Mutating a nanobody against a ChsH2 OB-fold protein

The target is a ChsH2 C-terminal OB-fold domain-containing protein from Clostridiaceae.

Target sequence: MNKKGEIFTYTIINVASEEFQDKVPYMVAVVKQGENKIFTRIDNYEEGKEVKIGMEVEFSRIDENGSKLYKFI

Starting nanobody, numbered sequentially like the target: EVQLVESGGGLVQPGGSLRLSCAASGRPLSGYNAAWFRQAPGQEREFVAGITADGIGTLYADSVRGRFTNSRDNSKNTLYLQMNSLRAEDTAVYYCAAFDALGDFSVDLDSLENYWGQGTLVTVSS

Structure prediction before any mutation:
Amino acid sequence: MNKKGEIFTYTIINVASEEFQDKVPYMVAVVKQGENKIFTRIDNYEEGKEVKIGMEVEFSRIDENGSKLYKFI
Amino acid sequence: EVQLVESGGGLVQPGGSLRLSCAASGRPLSGYNAAWFRQAPGQEREFVAGITADGIGTLYADSVRGRFTNSRDNSKNTLYLQMNSLRAEDTAVYYCAAFDALGDFSVDLDSLENYWGQGTLVTVSS
């Protein structure tokens, strides 16, 4: 079972560094999971999605660099 | 080893402004995500603001959004927190922390013990 958490705060990035130019728009968030806070990217964000603090997320995948990404449920 | 030194705290009236700095030494902050935390007496340390390594992504706790702005100047190896419209509830010791972002976008913020600063006190009082 993937651990569940919720969006604690977030930002949507529409202009990115060279590394992320092909991935805009993308979402970076702090996810609250129990008492832990995790700074991560939200894997299944799509342009135009209404995002609110408190929305539920869960572990999505580990990317090619070893980063743990989260996704909206 | 990285050493972080916060400065810029002080006594300020409600509605006032302060700019905090977090200077790093020992290692460059380029390539690191960073965050500001604060701790009031008798309270647990709470997240205040985050910033991505390239400075483009900024995140804020709801209690400070619209009033605080974090930024970074990698050429000076320094993080900044501009605090405007200060309120009594902003009174706390403020800390900065850095965490590795090289190809790794997720990290447990509660595990940053090796990259904490010493803190700077902000008192908001009439």
């Amino acid at each position: 079972m993937n651990k569940k958490g919720e969006i604690f705060t977030y930002t949507i990035i529409n202009v990115a560094s060279e590394e992320f130019q092909d991935k805009v728009p993308y979402m970076v968030a702090v996810v609250k999971q129990g008492e832990n806070k995790i700074f991560t990217r939200i894997d299944n964000y799509e342009e135009g999605k209404e995002v609110k603090i408190g929305m539920e997320v869960e572990f999505s995948r580990i990317d090619e660099n070893g980063s743990k990404l989260y996704k909206f449920i | 080893e990285v050493q972080l030194v916060e400065s810029g705290g002080g006594l300020v009236q409600p509605g006032g402004s302060l700019r905090l700095s977090c200077a790093a030494s020992g290692r460059p902050l380029s390539g690191y995500n960073a965050a500001w935390f604060r701790q009031a007496p008798g309270q647990e340390r709470e997240f205040v603001a985050g910033i991505t390594a390239d400075g483009i992504g900024t995140l804020y706790a709801d209690s400070v959004r619209g009033r605080f702005t974090n930024s970074r100047d990698n050429s000076k190896n320094t993080l900044y927190l501009q605090m405007n419209s200060l309120r009594a509830e902003d009174t706390a010791v403020y800390y900065c922390a850095a965490f590795d972002a090289l190809g790794d976008f997720s990290v447990d913020l509660d595990s940053l013990e090796n990259y904490w600063g010493q803190g700077t006190l902000v008192t908001v009082s009439s």

All structures and outcomes here are computed, and none rests on a binding measurement.

1. The first mutant combines S106P and D110E in CDR3. Binder Ser106 lies against target Thr40 and Lys68 and hydrogen-bonds to the Lys68 backbone, while Asp110 only grazes the target's Glu35 to Lys37. The pair is predicted to destabilize the complex severely, and the starting design remains the parent sequence. The mutant cannot be placed reliably. Proline removes a hydroxyl and a backbone NH, so it is the likelier culprit, though the mutations are not separated.

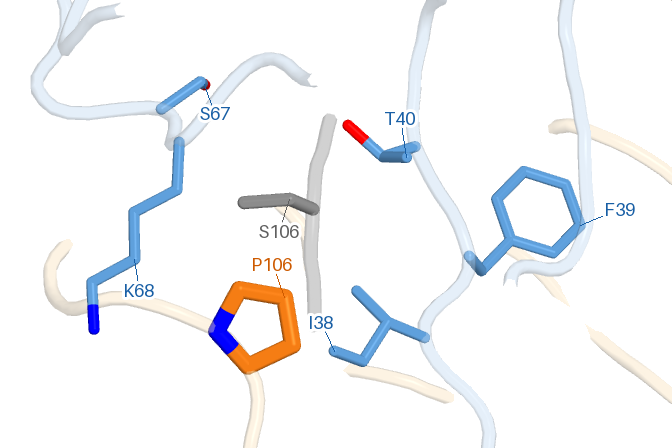
S106P, laid onto the parent's pose near target Thr40, Ser67 and Lys68, with the old side chain gray, the new one orange and target residues blue. Throughout, dashed lines are the polar contacts of just the one model drawn; the text goes by what most predictions agree on, which may be fewer bonds.

2. F99L and L112P also fall in CDR3, where Phe99 rests on target Phe39 and Leu112 has no persistent target contact. Our calculations indicate that the pair favors complex formation, and both mutations enter the parent sequence. Leu99 still meets Phe39, so this contact does not seem to need an aromatic ring. Pro112 stays clear of the target and might stiffen the loop, but the contacts do not explain the gain.

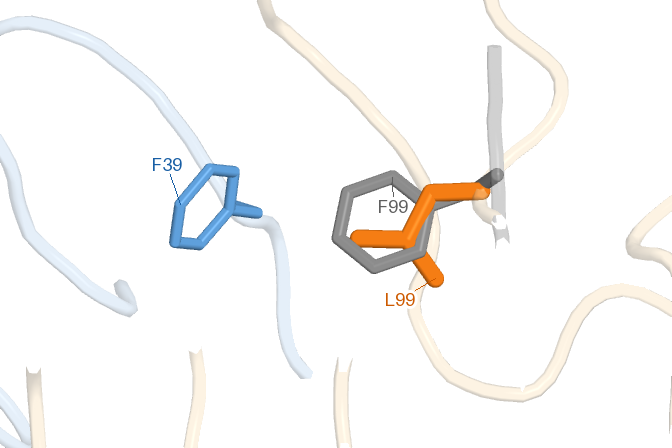
F99L beside target Phe39.

3. T58K alters a CDR2 residue that brushes target Thr11, and D100N a CDR3 residue with no lasting contact. This mutant is predicted to bind much like the parent sequence, which is kept. Lys58 still only brushes Thr11, and Asn100 makes no regular contact. Binder Glu44 is no longer close to the like-charged target Glu35, without evident benefit.

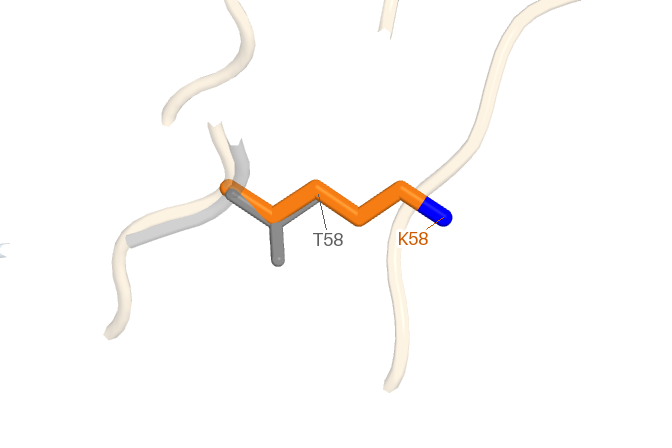
T58K, with no target residue near enough to draw.

4. T58K returns with G31R and D104G. Thr58 skims target Thr11, Gly31 in CDR1 is out of steady contact, and Asp104 in CDR3 sits near target Glu19. Modelled in the complex, this is seemingly a stronger binder, and all three mutations are carried forward. Arg31 and Lys58 add no contacts, while Gly104 lightly meets target Asn65 and Ser67. Binder Ser106 gains hydrogen bonds to target Thr40 and Ser67, though Ile56 leaves target Ala16. Removing the repulsion between carboxylates plausibly lets CDR3 settle, but D104G is not tested alone.

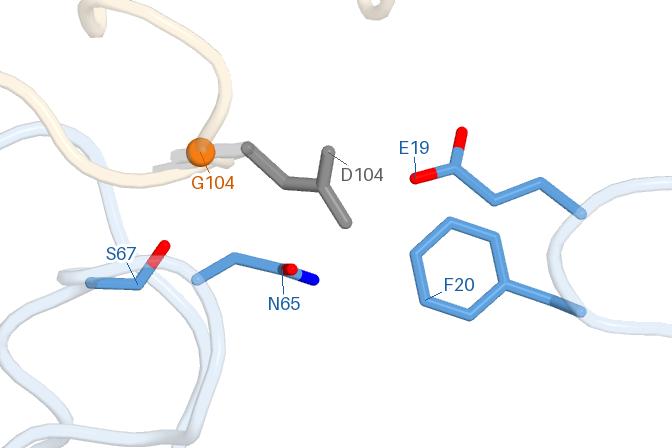
D104G with target Glu19, Phe20, Asn65 and Ser67.

5. Next come G103A and F105Y. Gly103 just reaches target Asn65, whereas Phe105 nestles among target Phe20, Val28, Phe39, Thr40 and Arg41, its backbone hydrogen-bonded to Ser67. In the model, the pair seems highly unfavorable to binding, and the parent sequence stands. Ala103 sits more firmly against Asn65, but Tyr105 keeps only Phe20 and the backbone bond, and binder Ser106 loses its bonds to Thr40 and Ser67. The added hydroxyl may be hard to accommodate in this largely nonpolar site.

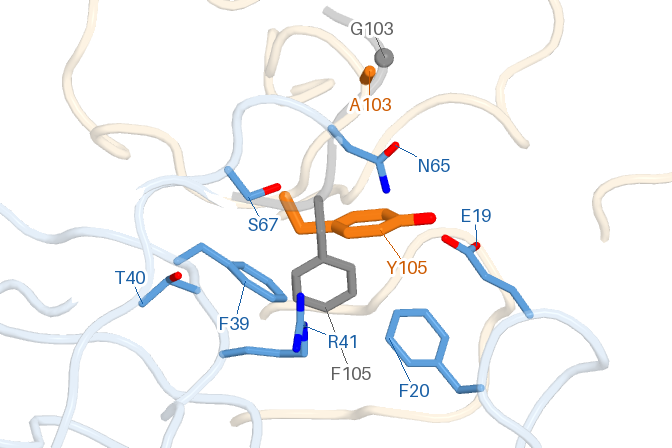
F105Y and G103A with target Phe20, Phe39, Thr40, Arg41 and Asn65.

6. This mutant carries I56Y, G57S and L99Y. In CDR2, Ile56 grazes target Ile13, Val15 and Ser17, and Gly57 grazes Thr11 and Ile13; Leu99 leans on target Phe39. Predicted association deteriorates sharply, and the mutations are dropped. No dependable binding mode emerges. Every side chain grows and gains a hydroxyl near nonpolar surface, which could be costly, but no single one can be blamed.

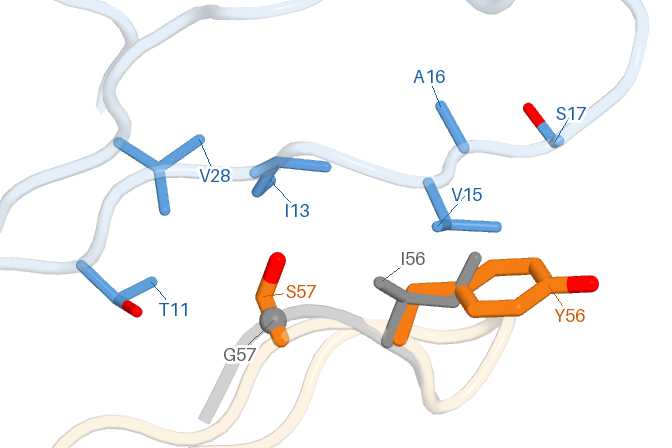
I56Y and G57S near target Thr11, Ile13, Val15 and Ser17.

7. V107Y and D108T alter the stretch of CDR3 that runs along a target strand. Val107 pairs backbone to backbone with target Phe39, and Asp108 forms a salt bridge with target Lys68. The computed complex is strongly destabilized, so the parent sequence is retained. Tyr107 loses the backbone bond, Thr108 trades the salt bridge for contact with target Asn36, and binder Phe105 comes away from target Val28 and Thr40. The bulky ring may disturb the strand pairing, compounding the loss of the charge pair.

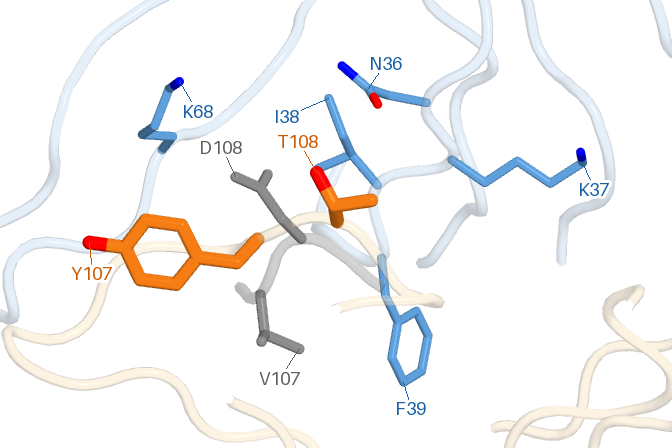
V107Y and D108T with target Asn36, Lys37, Ile38, Phe39 and Lys68.

8. F105Y is now paired with L109N. Phe105 occupies its site around target Val28 and Phe39, and Leu109 lies along target Lys37, their backbones hydrogen-bonded. Our calculations indicate that these mutations heavily disfavor complex formation, and neither is kept. The nanobody finds no well-defined position. Asparagine is probably a poor substitute for leucine against lysine's aliphatic stem, although Tyr105 could account for the loss too.

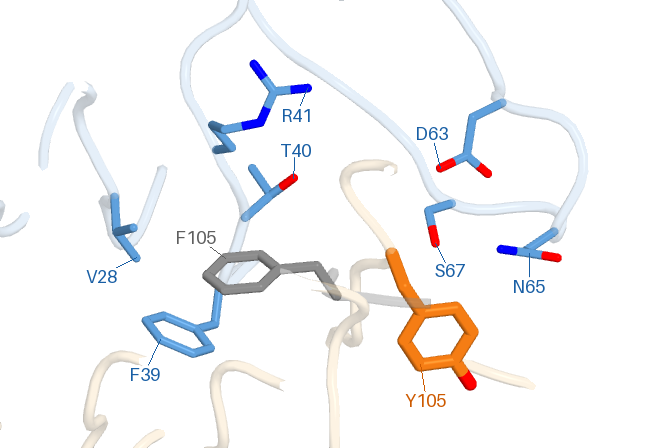
F105Y with target Val28, Phe39, Thr40, Arg41 and Ser67.

9. Here F105Y accompanies V107G, changing both binder residues that meet target Phe39 in this stretch, one through its ring and one through its backbone. The mutant is expected to bind far more loosely and is set aside. Gly107 preserves the backbone bond. Tyr105 reaches target Tyr26 but loses Phe39 and its bond to Ser67, and binder Ser106 again lets go of Thr40 and Ser67. Strand pairing alone is apparently insufficient, and glycine may leave the loop too flexible.

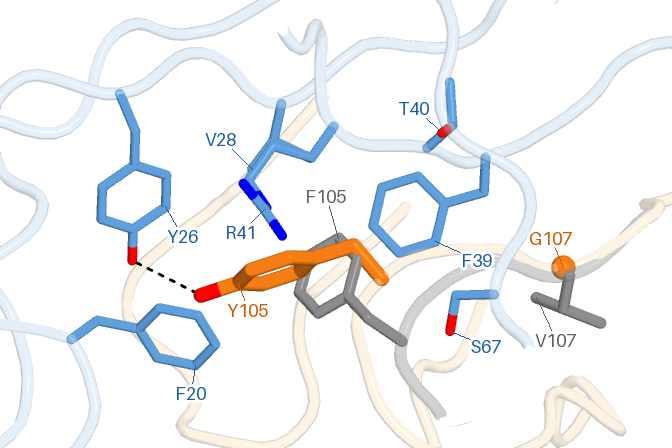
F105Y and V107G with target Phe20, Tyr26, Val28, Phe39 and Ser67.

10. K58T restores the original threonine at a position skimming target Thr11, while V107S replaces the valine paired with target Phe39. As modelled, this looks a much weaker binder, and the parent sequence is unchanged. Its placement on the target is uncertain. Since earlier designs dock with Thr58, suspicion falls on Ser107, which lacks valine's β-branching and strong preference for an extended backbone.

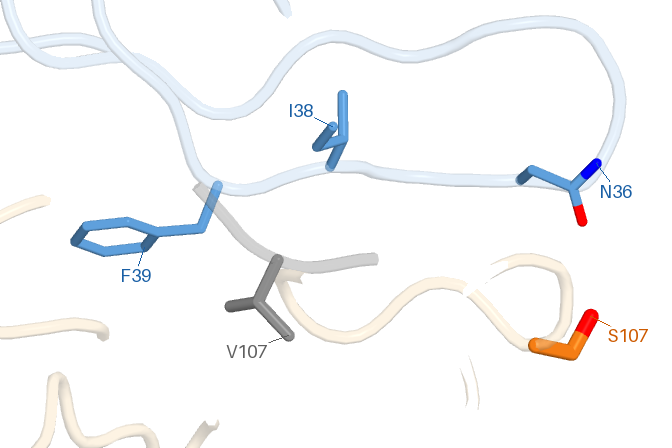
V107S, laid onto the parent's pose near target Asn36, Ile38 and Phe39.

11. N33W, G57Q and D108W span all three CDRs. Asn33 contacts target Phe39, Gly57 brushes target Thr11 and Ile13, and Asp108 pairs with target Lys68. The combination is computed to be very unfavorable to binding and is discarded. The model yields no trustworthy arrangement. Crowding by the tryptophans and loss of the acidic group are both plausible causes.

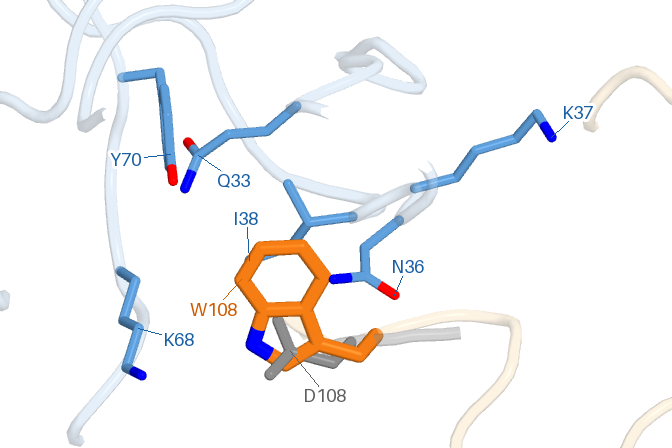
D108W with target Asn36, Lys37, Ile38, Lys68 and Tyr70.

12. A53S in CDR2 is combined with D100N in CDR3; neither original residue touches the target consistently. Predicted association improves, and this mutant becomes the parent sequence. Ser53 and Asn100 also stay off the target, so contacts offer no explanation. D100N was neutral alongside T58K in an earlier background, which hints at a role for Ser53 without establishing one.

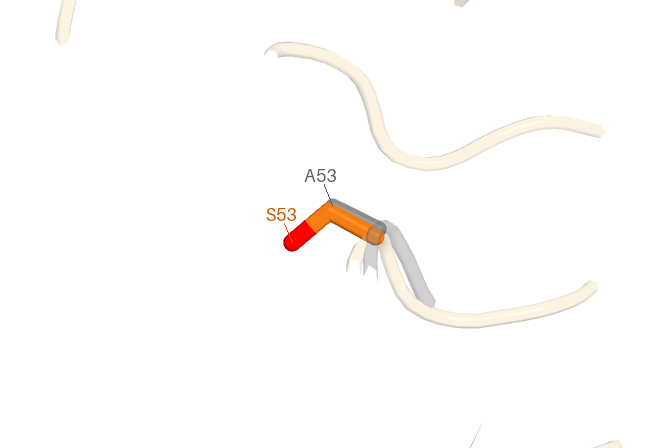
A53S, with no target residue within drawing range.

13. G103S and V107L replace the glycine grazing target Asn65 and the valine bonded to the target Phe39 backbone. They are predicted to destabilize the complex greatly and are not adopted. Neither new residue holds a contact. Binder Phe105 also loses target Phe39 and Arg41, and Ser106 its bond to Thr40. Even leucine may be the wrong shape at 107, or position 103 may need glycine's backbone freedom.

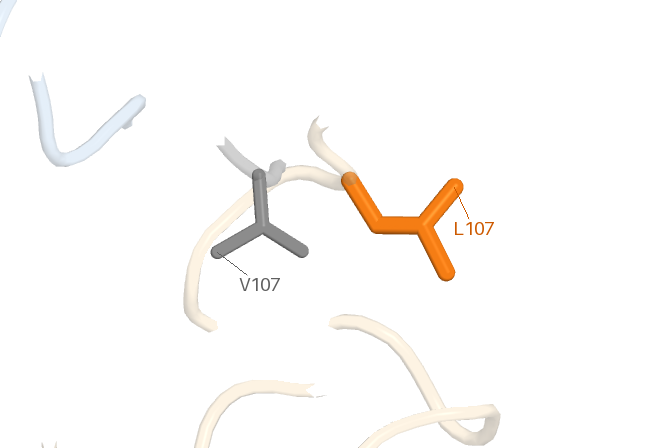
V107L, with the old binder laid onto the new pose and no target residue near enough to draw.

14. N33Y changes a CDR1 residue resting on target Phe39, and I56M a CDR2 residue skirting target Ile13, Val15 and Ser17. Our calculations indicate that complex formation is strongly disfavored, leaving the parent sequence in place. Both new residues keep their predecessors' contacts, and binder Thr52 gains Phe39, but Phe105 loses target Val28, Phe39 and Thr40. A large ring at 33 may compete with Phe105 for space, consistent with the N33W mutant.

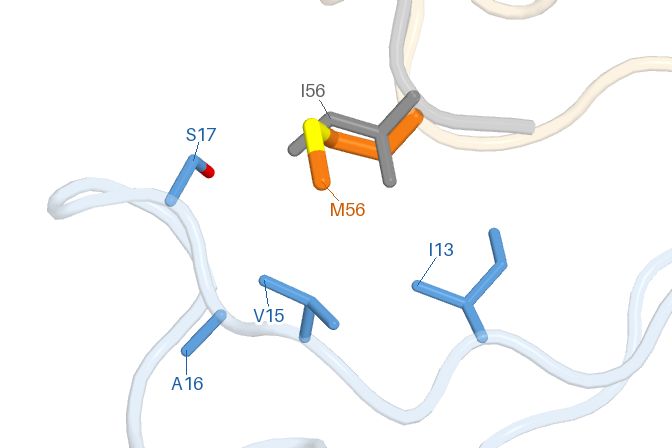
I56M with target Ile13, Val15, Ala16 and Ser17.

15. I56K and G57E put charges where CDR2 lightly meets the target around Ile13. With them comes S106T, at the serine hydrogen-bonded to target Thr40, Ser67 and Lys68. This mutant is predicted to bind much more loosely and is not kept. The nanobody shifts, Lys56 and Glu57 lose contact, and binder Asn33 leaves target Phe39. Thr106 retains the bonds to Thr40 and Lys68 but loses Ser67. Charges may suit the nonpolar patch poorly, and threonine's methyl may add strain.

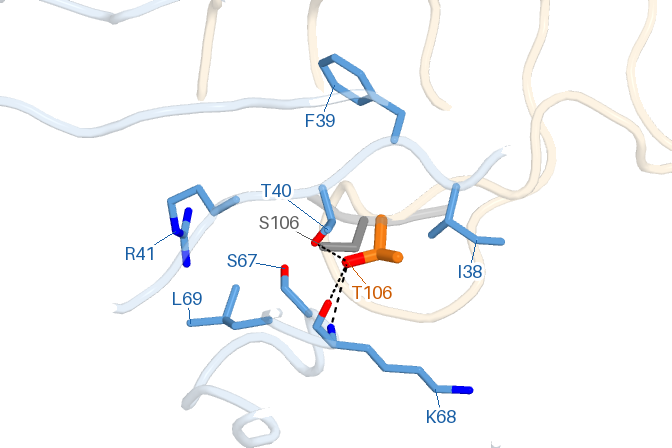
S106T with target Phe39, Thr40, Ser67 and Lys68.

16. S106K and V107R replace that same serine and the neighboring valine paired with target Phe39. The modelled variant appears to be a far weaker binder, and the parent sequence stays. No convincing docking results. These long cations lose both the serine hydroxyl and valine's compact shape, and may be repelled by target Lys37 and Lys68.

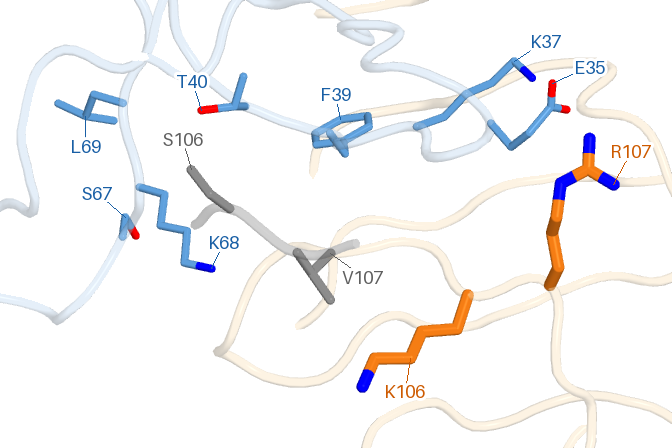
S106K and V107R, laid onto the parent's pose near target Lys37, Phe39, Thr40 and Lys68.

17. L59I is tried with D108P. Leu59 in CDR2 sits against target Thr9, Tyr10, Thr11, Val28, Ala29 and Phe39, while Asp108 now only brushes target Lys37 and Ile38. The pair seems, by calculation, deeply unfavorable to binding and is rejected. The complex has no settled geometry. Isoleucine's branching may fit leucine's site badly, and proline could distort the strand between binder Val107 and Leu109.

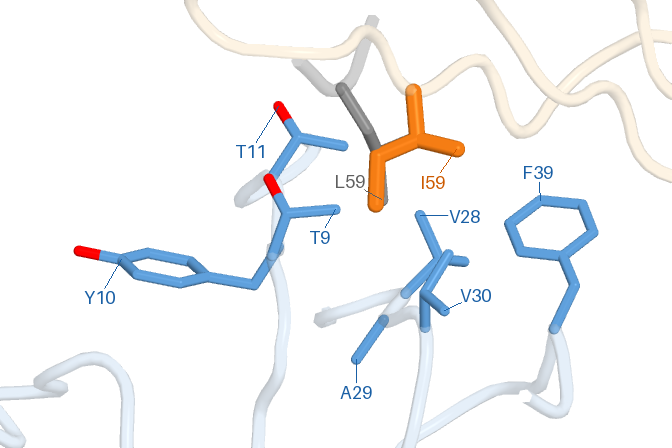
L59I with target Thr9, Tyr10, Thr11, Val28, Ala29 and Phe39.

18. L59W, D108I and L109Y change the leucine seated on the target's sheet, the aspartate grazing target Lys37 and Ile38, and the leucine paired with Lys37. Computed association falls off steeply, and the parent sequence is retained. Again the nanobody cannot be positioned with confidence. Tryptophan is probably too large for the site at 59, though the other mutations may contribute.

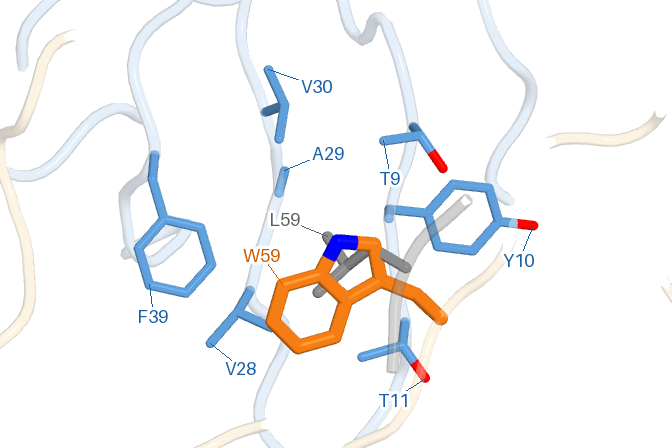
L59W with target Thr9, Thr11, Val28, Val30 and Phe39.

19. G104N and F105S replace the glycine beside target Asn65 and Ser67 and the ring lying against target Val28, Phe39, Thr40 and Arg41. The predicted complex is greatly destabilized, and neither mutation is taken up. Asn104 makes no stable contact, Ser105 offers only a hydrogen bond to Ser67, and binder Ser106 loses its bond to Thr40. A small polar group presumably cannot replace the ring's buried surface.

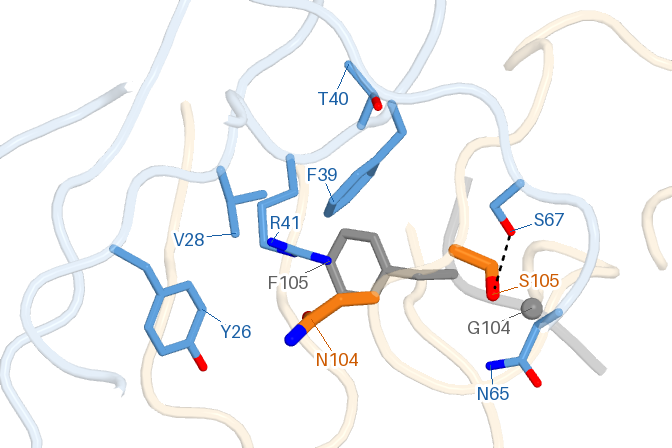
F105S and G104N with target Val28, Phe39, Thr40, Arg41 and Ser67.

The best design overall is mutant 12, carrying G31R, A53S, T58K, F99L, D100N, D104G and L112P. It is predicted to bind far better than the start, with a confidently modelled interface.

Final sequence: EVQLVESGGGLVQPGGSLRLSCAASGRPLSRYNAAWFRQAPGQEREFVAGITSDGIGKLYADSVRGRFTNSRDNSKNTLYLQMNSLRAEDTAVYYCAALNALGGFSVDLDSPENYWGQGTLVTVSS

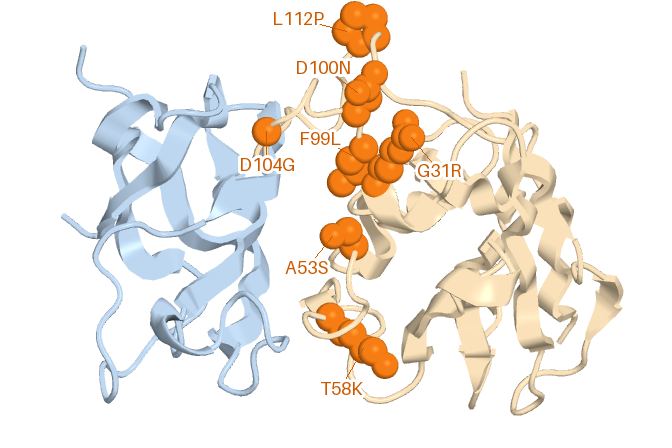
The final complex, with the target pale blue, the binder pale orange and side chains that differ from the start as orange spheres.

The predictions favor a binder that surrounds target Phe39 and pairs with its strand. In CDR3, that means phenylalanine at 105 against target Val28, Phe39, Thr40 and Arg41, and serine at 106 bonding to Thr40, Ser67 and Lys68. Compact valine at 107 and leucine at 109 make the backbone bonds to target Phe39 and Lys37. Binder Leu59 covers the neighboring sheet, while a modest asparagine at 33 and leucine at 99 flank Phe39. The framework contributes untested contacts, with Phe47 on target Phe8, Thr9 and Val30, and Tyr60 and Arg65 bonding to Thr9.

The predicted gains come from mutations around this core, including glycine in place of the acid near target Glu19. Because mutations always come in groups, individual preferences remain inferences. On that basis, the predictions favor keeping the glycines at binder positions 57 and 103 and Asp108, and avoiding tyrosine or serine at 105, large rings at 33 or 59, charges at 56 and 57, and proline or other substitutions from 106 to 109.